An arginine on a helix of the target, a TY-Chap central domain-containing protein from Bacteroidales, meets two opposite charges on a single antibody loop. Around it lie hydrophobic helix residues and a methionine-bearing loop. Our binder is an antibody Fv. All structures and binding outcomes here are computed predictions, not assay results.

Target: MTRHEMVVSVLQSLGFKPQIDDEGDIFIRYQMKTFYVMGSSSDDEDYLVVVFPQMYEVNEGEETKVLAVCNKITREIKLAKVYIDQTLKNVSAGCEFYYNGEESLKTCLDKAIEILGMVRLTFIKTMRSFD

Starting binder: VH: QVQLQQSGAELVRPGTSVKMSCKAAGYDITRYYTGWIKQRPGHGLEWIGDISAADGETNYNEKFKVKATLTADTSSVTAYMQLSSLTSEDSAIYYCTRGRDGLIDYWGQGTLVTVSA VL: DIVMTQSPSSLAMSVGQKVTLSCKSSQSVTFEEMDLNFLAWYQQKPGQSPKMLVYFASYRESGVPDRFIGSGSGTDFTLTISSVQAEDLADYFCQQSLQFPFTFGAGTKLELK

Modelled complex:
Amino acid sequence: MTRHEMVVSVLQSLGFKPQIDDEGDIFIRYQMKTFYVMGSSSDDEDYLVVVFPQMYEVNEGEETKVLAVCNKITREIKLAKVYIDQTLKNVSAGCEFYYNGEESLKTCLDKAIEILGMVRLTFIKTMRSFD
Amino acid sequence: QVQLQQSGAELVRPGTSVKMSCKAAGYDITRYYTGWIKQRPGHGLEWIGDISAADGETNYNEKFKVKATLTADTSSVTAYMQLSSLTSEDSAIYYCTRGRDGLIDYWGQGTLVTVSA
Amino acid sequence: DIVMTQSPSSLAMSVGQKVTLSCKSSQSVTFEEMDLNFLAWYQQKPGQSPKMLVYFASYRESGVPDRFIGSGSGTDFTLTISSVQAEDLADYFCQQSLQFPFTFGAGTKLELK
Repeated sequence: MTRHEMVVSVLQSLGFKPQIDDEGDIFIRYQMKTFYVMGSSSDDEDYLVVVFPQMYEVNEGEETKVLAVCNKITREIKLAKVYIDQTLKNVSAGCEFYYNGEESLKTCLDKAIEILGMVRLTFIKTMRSFD
Repeated sequence: QVQLQQSGAELVRPGTSVKMSCKAAGYDITRYYTGWIKQRPGHGLEWIGDISAADGETNYNEKFKVKATLTADTSSVTAYMQLSSLTSEDSAIYYCTRGRDGLIDYWGQGTLVTVSA
Repeated sequence: DIVMTQSPSSLAMSVGQKVTLSCKSSQSVTFEEMDLNFLAWYQQKPGQSPKMLVYFASYRESGVPDRFIGSGSGTDFTLTISSVQAEDLADYFCQQSLQFPFTFGAGTKLELK
């Protein structure tokens, strides 16, 4: 069973409906959110990241505040990496992990999706704390 | 400016169906759930469910899953709720709402439905 | 379903008085890991649709006067109006959004003497 096949199988067992985009990347829709499950390049077969792209649109003039909030959440929330993407227009989040076999993968995906499902609300709340 | 414009009042007979509309303006309806809430005089507020216009995903209160059918049309920027098998218990004001991540921040003006024999 | 219990059911007050409204949930509506309170307060003036006052238990919506103060966590929440004004005549509802179905309290009716 390939990693790609295992990820699809595990996501289905968790009750999600994984899909594959034109680039071959696995994604799910969850509560109006799109999460991608991606590997690194070549040599880390047991490494995955769950990515929540474009969870918040950065408004003109708030870049410094957004960076501070991204830094705070990344420091304080387990597994969560929150950052402004390379366009400088959007905030994205990710949860990265190594896993060992299917049971480990299921635990890691379940936790990562739970965290990413809440991270946008945490971001909004944290943005408000800087007002 | 965010606006939710609901269709007009309905006077209908028991056993029939009614379909009401909620036209959105001032925002991208594919980025929010459009929700529906029932208010009977003296009975507070009941959440019926919501729909994503982006992919048709719905969440229903189990109490209303047979009674209500939610649809959305991105081309007309309109969400719809159909109520079936109407009884006097369905006489109420029905609000459409805009929500995201469990936050309901805009409400339409309401559609009064009166079920009369 | 999470049951939301509001008290009092109605209250008559004079302009300038402090009002405290209670909302209790049958189970916690706080996601502890991220300190998120899935609790909102709505105001419904006579003949109008509801409007959000407070979200995350304590954050005022834009344009809401500072006299509206939300607080609480877990199962116990309050909305305080520090100095009631004539325009505050309304029904007030709490609502949880931690889990489906979203549920509302029965409301508190605020009347002015």

Binder residues are labelled heavy or light, and all others belong to the target. Numbering is sequential along each chain.

## Candidate 1

We begin with heavy Tyr33Phe + Ser52Arg and light Phe31Asp + Phe38Leu. Both original heavy residues touch Met32, the tyrosine hydrogen-bonding to its backbone, while both light phenylalanines rest against Met118.

These edits are expected to leave affinity about intact, and we keep the starting design. The binder adopts a different pose, with light Asp31 and Leu38 meeting the target's Arg29 and heavy Phe33 making no lasting contact. The new arrangement may compensate for the contacts lost.

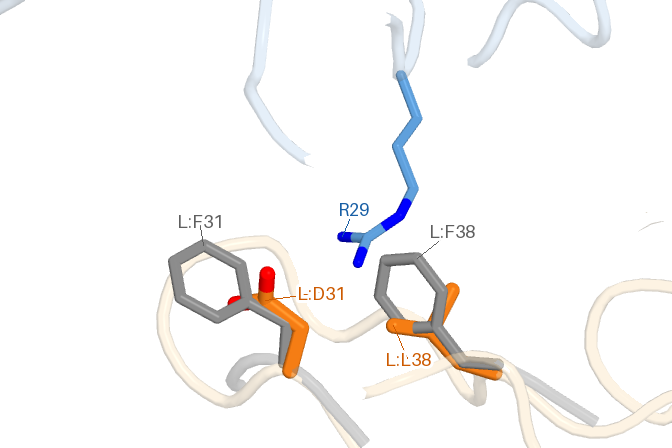
Light Phe31Asp + Phe38Leu near target Arg29, with the old binder overlaid on the new pose, old side chains gray, new ones orange and target residues blue. These views use one predicted model apiece and draw its polar contacts as dashes; only those that persist from model to model count as bonds in the text.

## Candidate 2

Next come heavy Arg31Lys + Asp101Ser and light Phe31Leu. Heavy Arg31 grazes Met32, heavy Asp101 in CDR-H3 forms salt bridges with Lys33 and Arg120, and light Phe31 touches Glu114 and Met118.

Predicted binding strength seems far lower than for the running best, and no reliable pose emerges. Serine cannot form salt bridges, a plausible cause, though that edit is not isolated.

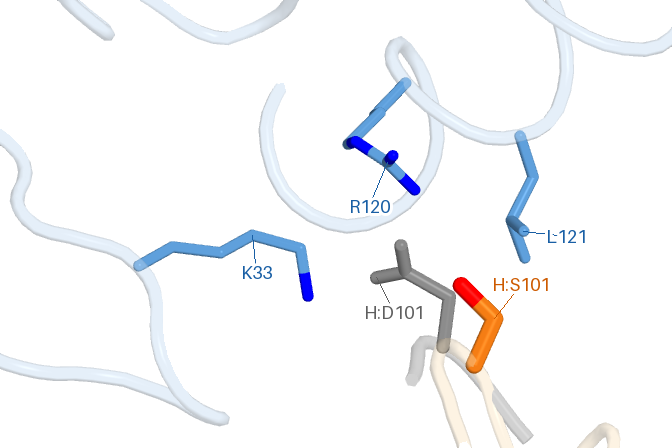
Heavy Asp101Ser on the earlier pose, with target Lys33, Arg120 and Leu121.

## Candidate 3

Consider heavy Ser52Gln + light Asp35Tyr. The serine touches Met32, and the aspartate holds Lys125 through a salt bridge and a backbone hydrogen bond.

When you put these into the binder, predicted affinity falls sharply. The complex cannot be placed with confidence, so contacts cannot tell us which edit is responsible.

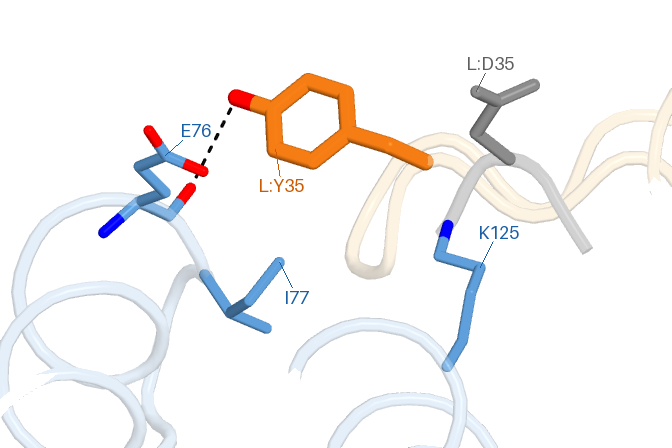
Light Asp35Tyr with target Glu76, Ile77 and Lys125.

## Candidate 4

Now take heavy Ser52Asn + light Met34Ile. The serine sits against Met32, and the CDR-L1 methionine reaches Ile77, Ile115 and Met118.

Modelled binding improves, and this becomes the running best. Heavy Asn52 still touches Met32. Light Ile34 lies against Leu121 and makes a backbone hydrogen bond to Lys125, although light Asp35 loses its salt bridge. A shorter, branched side chain may seat the loop better along the helix, but either edit could contribute.

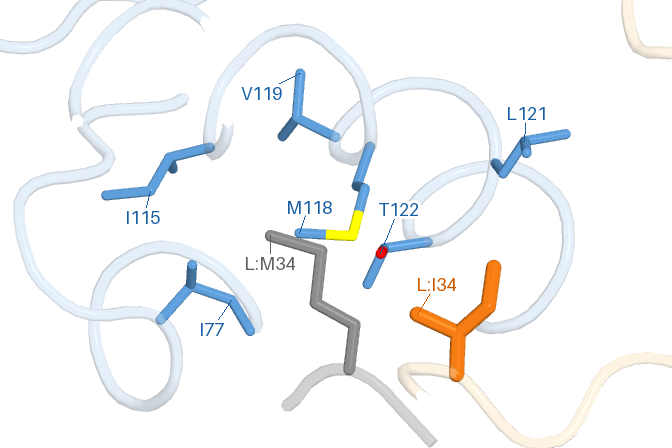
Light Met34Ile with target Ile77, Ile115, Met118 and Leu121.

## Candidate 5

Here heavy Asp101Gln joins light Ile34His + Tyr55Asp + Tyr59Asp. Beforehand, the aspartate pairs with Arg120, the isoleucine touches Leu121, and both tyrosines contact Arg128.

The variant shows greatly reduced predicted binding, with no dependable pose. Removing a salt bridge while making a hydrophobic contact polar probably costs too much. Offering aspartates to Arg128 does not rescue the combination.

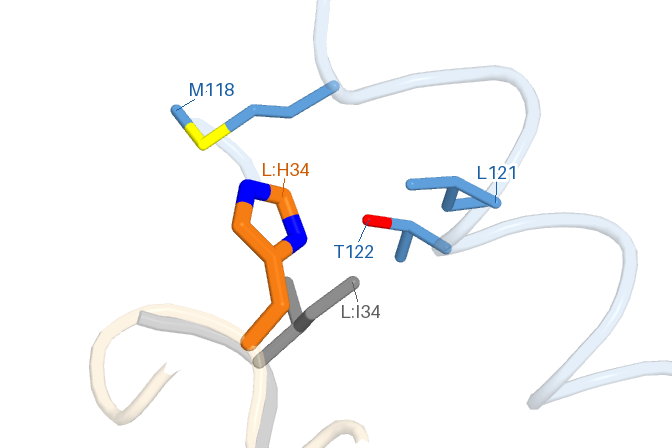
Light Ile34His on the earlier pose, with target Met118, Leu121 and Thr122.

## Candidate 6

The edits are heavy Asp55Leu + Asp101Glu and light Phe31Lys + Leu36Gly. The old residues contact Arg29, Arg120, Met118 and Lys125, respectively.

This set is expected to lower affinity greatly, and the pose is uncertain. Glutamate keeps the charge but reaches farther, which might disturb pairing with Arg120. Lost CDR-L1 packing is an equally reasonable explanation.

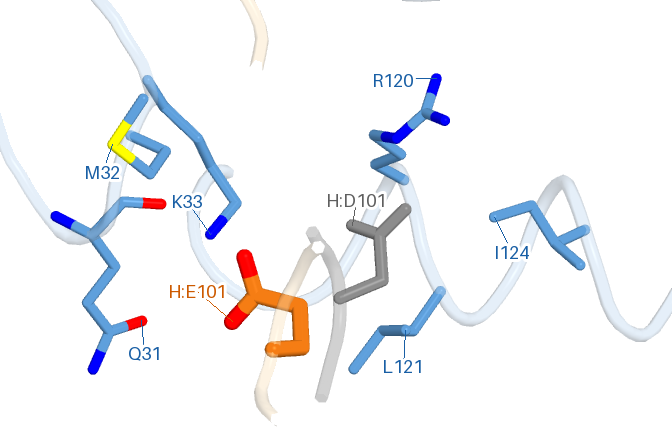
Heavy Asp101Glu on the earlier pose, with target Lys33, Arg120 and Leu121.

## Candidate 7

We turn to heavy Arg31Phe + Ile104Phe and light Glu32Lys. The arginine hydrogen-bonds to the backbone of Gln54, while the other two have no persistent target contact.

Computed binding strength seems lower than for the running best. In a shifted pose, heavy Phe31 lies against Pro53 and Gln54, and the other edited residues remain off the target. Some packing against Met32, Leu121 and Lys125 disappears, which may explain the decline.

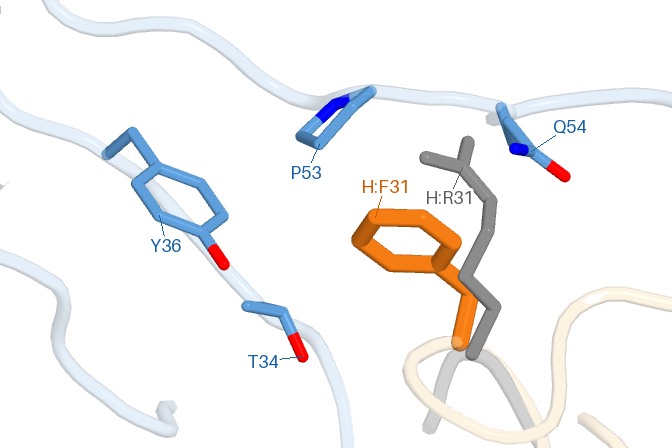
Heavy Arg31Phe with target Pro53 and Gln54, the old binder overlaid on the new pose.

## Candidate 8

Now heavy Arg31Phe + Ala54Leu accompany light Glu33Lys. The arginine bonds to the Gln54 backbone, the CDR-H2 alanine touches Arg29, and the glutamate touches Met118.

When you put these in, predicted affinity rises, giving a new running best. The pose shifts: heavy Phe31 meets Pro53 and Gln54, heavy Leu54 reaches Phe27, and light Lys33 stays on Met118. Heavy Asp55 also gains a hydrogen bond to Gln19.

Leucine against an aromatic ring is a plausible gain. Since candidate 7 shares the phenylalanine, that edit alone does not guarantee improvement.

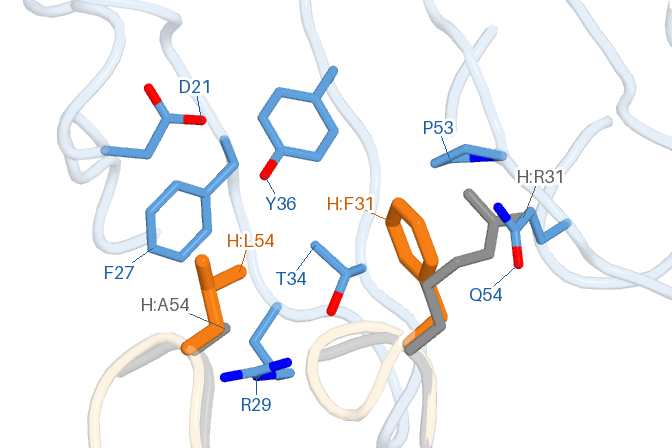
Heavy Arg31Phe + Ala54Leu with target Phe27, Arg29, Pro53 and Gln54, the old binder overlaid on the new pose.

## Candidate 9

Take light Lys33Asn + Tyr59Met. The lysine rests on Met118, and the CDR-L2 tyrosine on Ile124 and Arg128.

Modelled binding worsens markedly. Methionine keeps both partners, but asparagine only brushes Met118, and heavy Arg100 stops packing against Arg120. The shorter side chain probably covers Met118 poorly, and a flexible methionine may be an imperfect substitute for a flat ring.

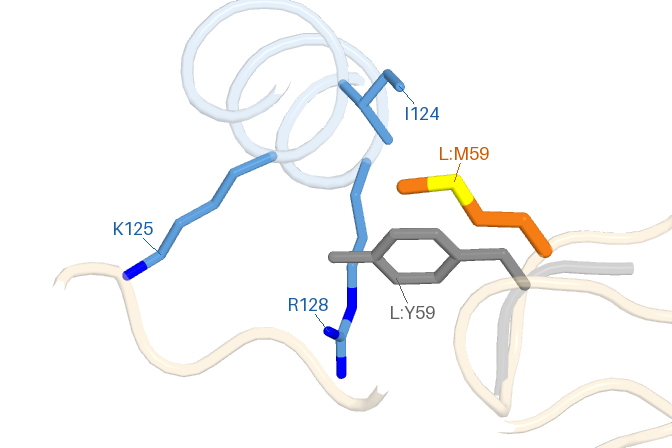
Light Tyr59Met with target Ile124, Lys125 and Arg128.

## Candidate 10

This candidate combines heavy Phe31Tyr with light Lys33Leu + Ile34Met + Phe100Leu. Heavy Phe31 touches Pro53 and Gln54, both CDR-L1 residues touch Met118, and light Phe100 in CDR-L3 touches Met32.

The variant shows much weaker predicted binding. The pose moves, bringing both CDR-L1 residues onto Ile115. Heavy Tyr31 only grazes Met32, light Leu100 is disengaged, and heavy Leu54 leaves Phe27. The new helix contacts apparently fail to repay these losses.

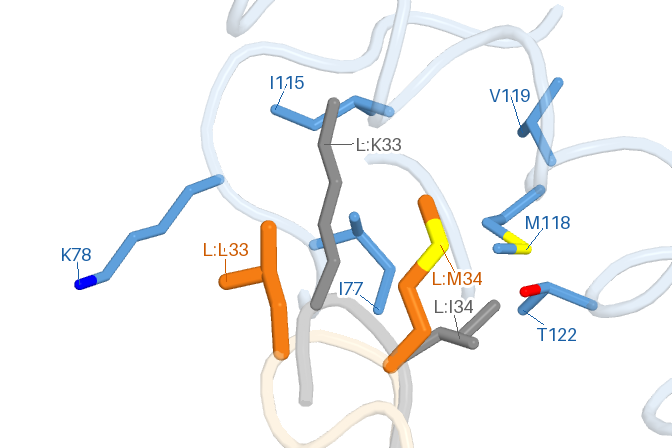
Light Lys33Leu + Ile34Met with target Ile77, Ile115 and Met118, the old binder overlaid on the new pose.

## Candidate 11

Next are heavy Thr30Lys + Glu57Asp and light Glu61Gln + Leu98Ile. Heavy Thr30 brushes Thr34, heavy Glu57 forms a salt bridge with Arg29, and neither light residue steadily contacts the target.

These edits are expected to raise affinity, and all four enter the running best. Yet heavy Lys30 only skims Thr34 and Tyr36, heavy Asp57 scarcely reaches Arg29, and the light positions remain uninvolved. The contacts do not explain this gain.

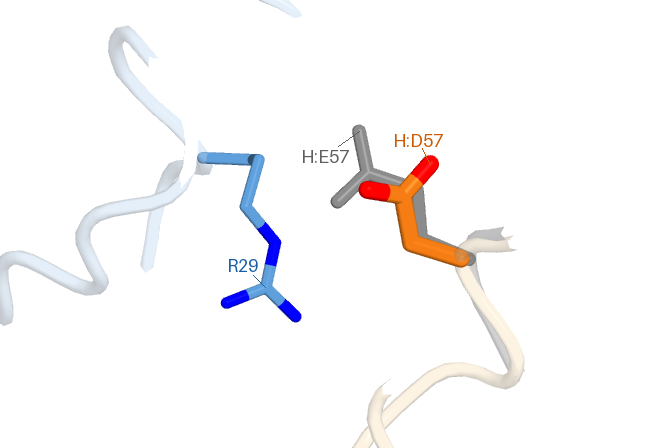
Heavy Glu57Asp with target Arg29.

## Candidate 12

Consider light Phe38Val + Phe100Tyr. The original rings lie against Leu121 and Met32, respectively.

Predicted binding strength seems far below that of the running best. Neither replacement holds a contact, and heavy Arg98 loses its salt bridge to target Glu57. Valine is probably too short, while tyrosine's hydroxyl may be awkward beside Met32.

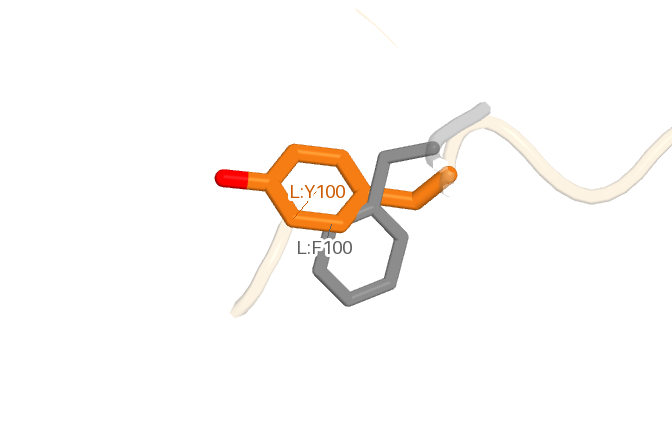
Light Phe100Tyr, the old binder overlaid on the new pose, with no target residue near enough to draw.

## Candidate 13

Here we have heavy Asp55Leu + Asp57Met and light Phe38Tyr. Heavy Asp55 hydrogen-bonds to Gln19, touches Phe27 and pairs with Arg29. Heavy Asp57 grazes Arg29, and light Phe38 touches Leu121.

When you make these edits, computed affinity falls steeply, leaving no trustworthy pose. Leucine can supply neither polar interaction of heavy Asp55, a likely cost that also fits candidate 6.

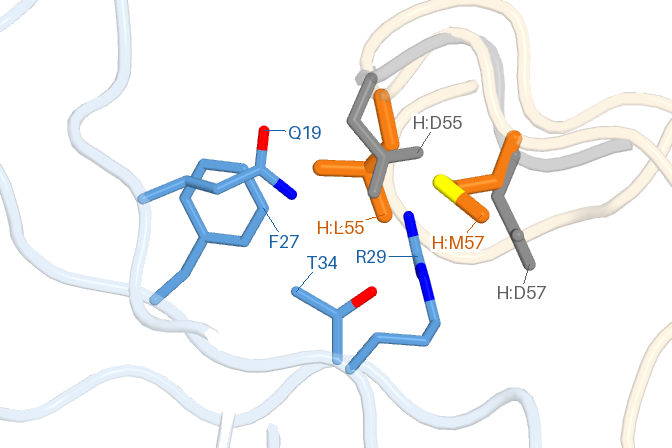
Heavy Asp55Leu + Asp57Met on the earlier pose, with target Gln19, Phe27 and Arg29.

## Candidate 14

The edits are heavy Phe31Lys + Asp57Ser and light Phe100Trp. Heavy Phe31 covers Thr34, Pro53 and Gln54, the aspartate brushes Arg29, and light Phe100 touches Met32.

Modelled binding worsens greatly. Heavy Lys31 finds a salt bridge with target Glu57 in a shifted pose, but the serine and tryptophan make no stable contact, and heavy Leu54 leaves Phe27. The new charge pair seemingly cannot replace the lost packing.

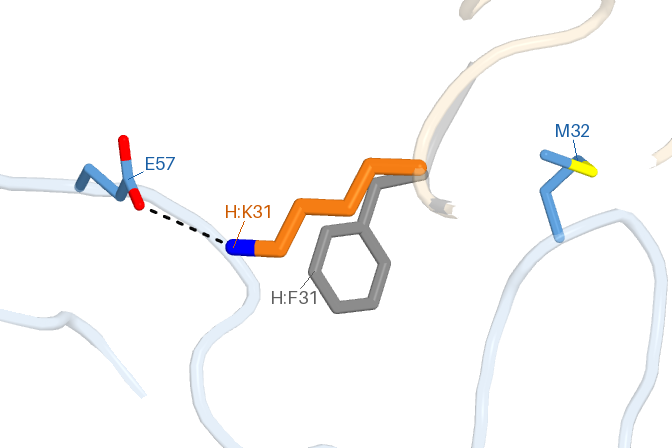
Heavy Phe31Lys with target Met32 and Glu57, the old binder overlaid on the new pose.

## What the target wants

The overall best is candidate 11, predicted to bind far better than the start. It carries heavy Thr30Lys + Arg31Phe + Ser52Asn + Ala54Leu + Glu57Asp and light Glu33Lys + Met34Ile + Glu61Gln + Leu98Ile.

Final binder: VH: QVQLQQSGAELVRPGTSVKMSCKAAGYDIKFYYTGWIKQRPGHGLEWIGDINALDGDTNYNEKFKVKATLTADTSSVTAYMQLSSLTSEDSAIYYCTRGRDGLIDYWGQGTLVTVSA VL: DIVMTQSPSSLAMSVGQKVTLSCKSSQSVTFEKIDLNFLAWYQQKPGQSPKMLVYFASYRQSGVPDRFIGSGSGTDFTLTISSVQAEDLADYFCQQSIQFPFTFGAGTKLELK

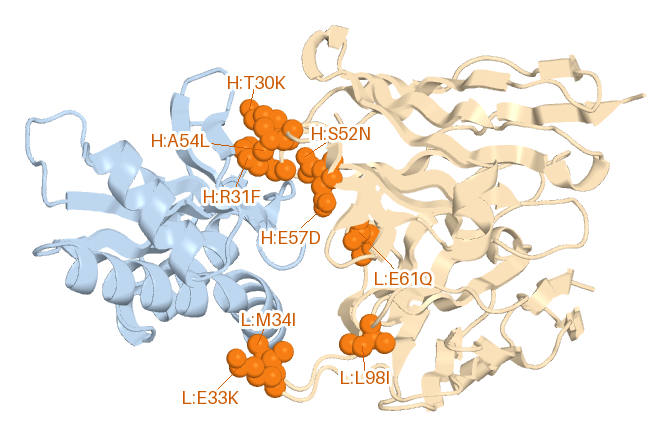
The final complex, with the target pale blue, the binder pale orange and side chains that differ from the start as orange spheres.

Because the edits come in groups, preferences at single positions are inferences. Along the target helix from Met118 to Arg128, the predictions favor broad packing by the light chain: phenylalanines at 31, 38 and 56, lysine at 33, isoleucine at 34, leucine at 36 and tyrosine at 59. Beside Met32 they favor light Phe100, whose contact is lost in the leucine, tyrosine and tryptophan variants.

From the heavy chain they favor a mixture. Heavy Phe31 covers Pro53 and heavy Leu54 meets Phe27, while heavy Tyr33, Asn52 and Asp55 give the target's Arg29 polar partners. Heavy Asp101 pairs with Arg120.

The predictions argue against replacing heavy Asp55 or Asp101, since every such candidate lacks a reliable pose. In the final pose, they also discourage swapping the contacting aromatic rings, even for close relatives or a new salt bridge.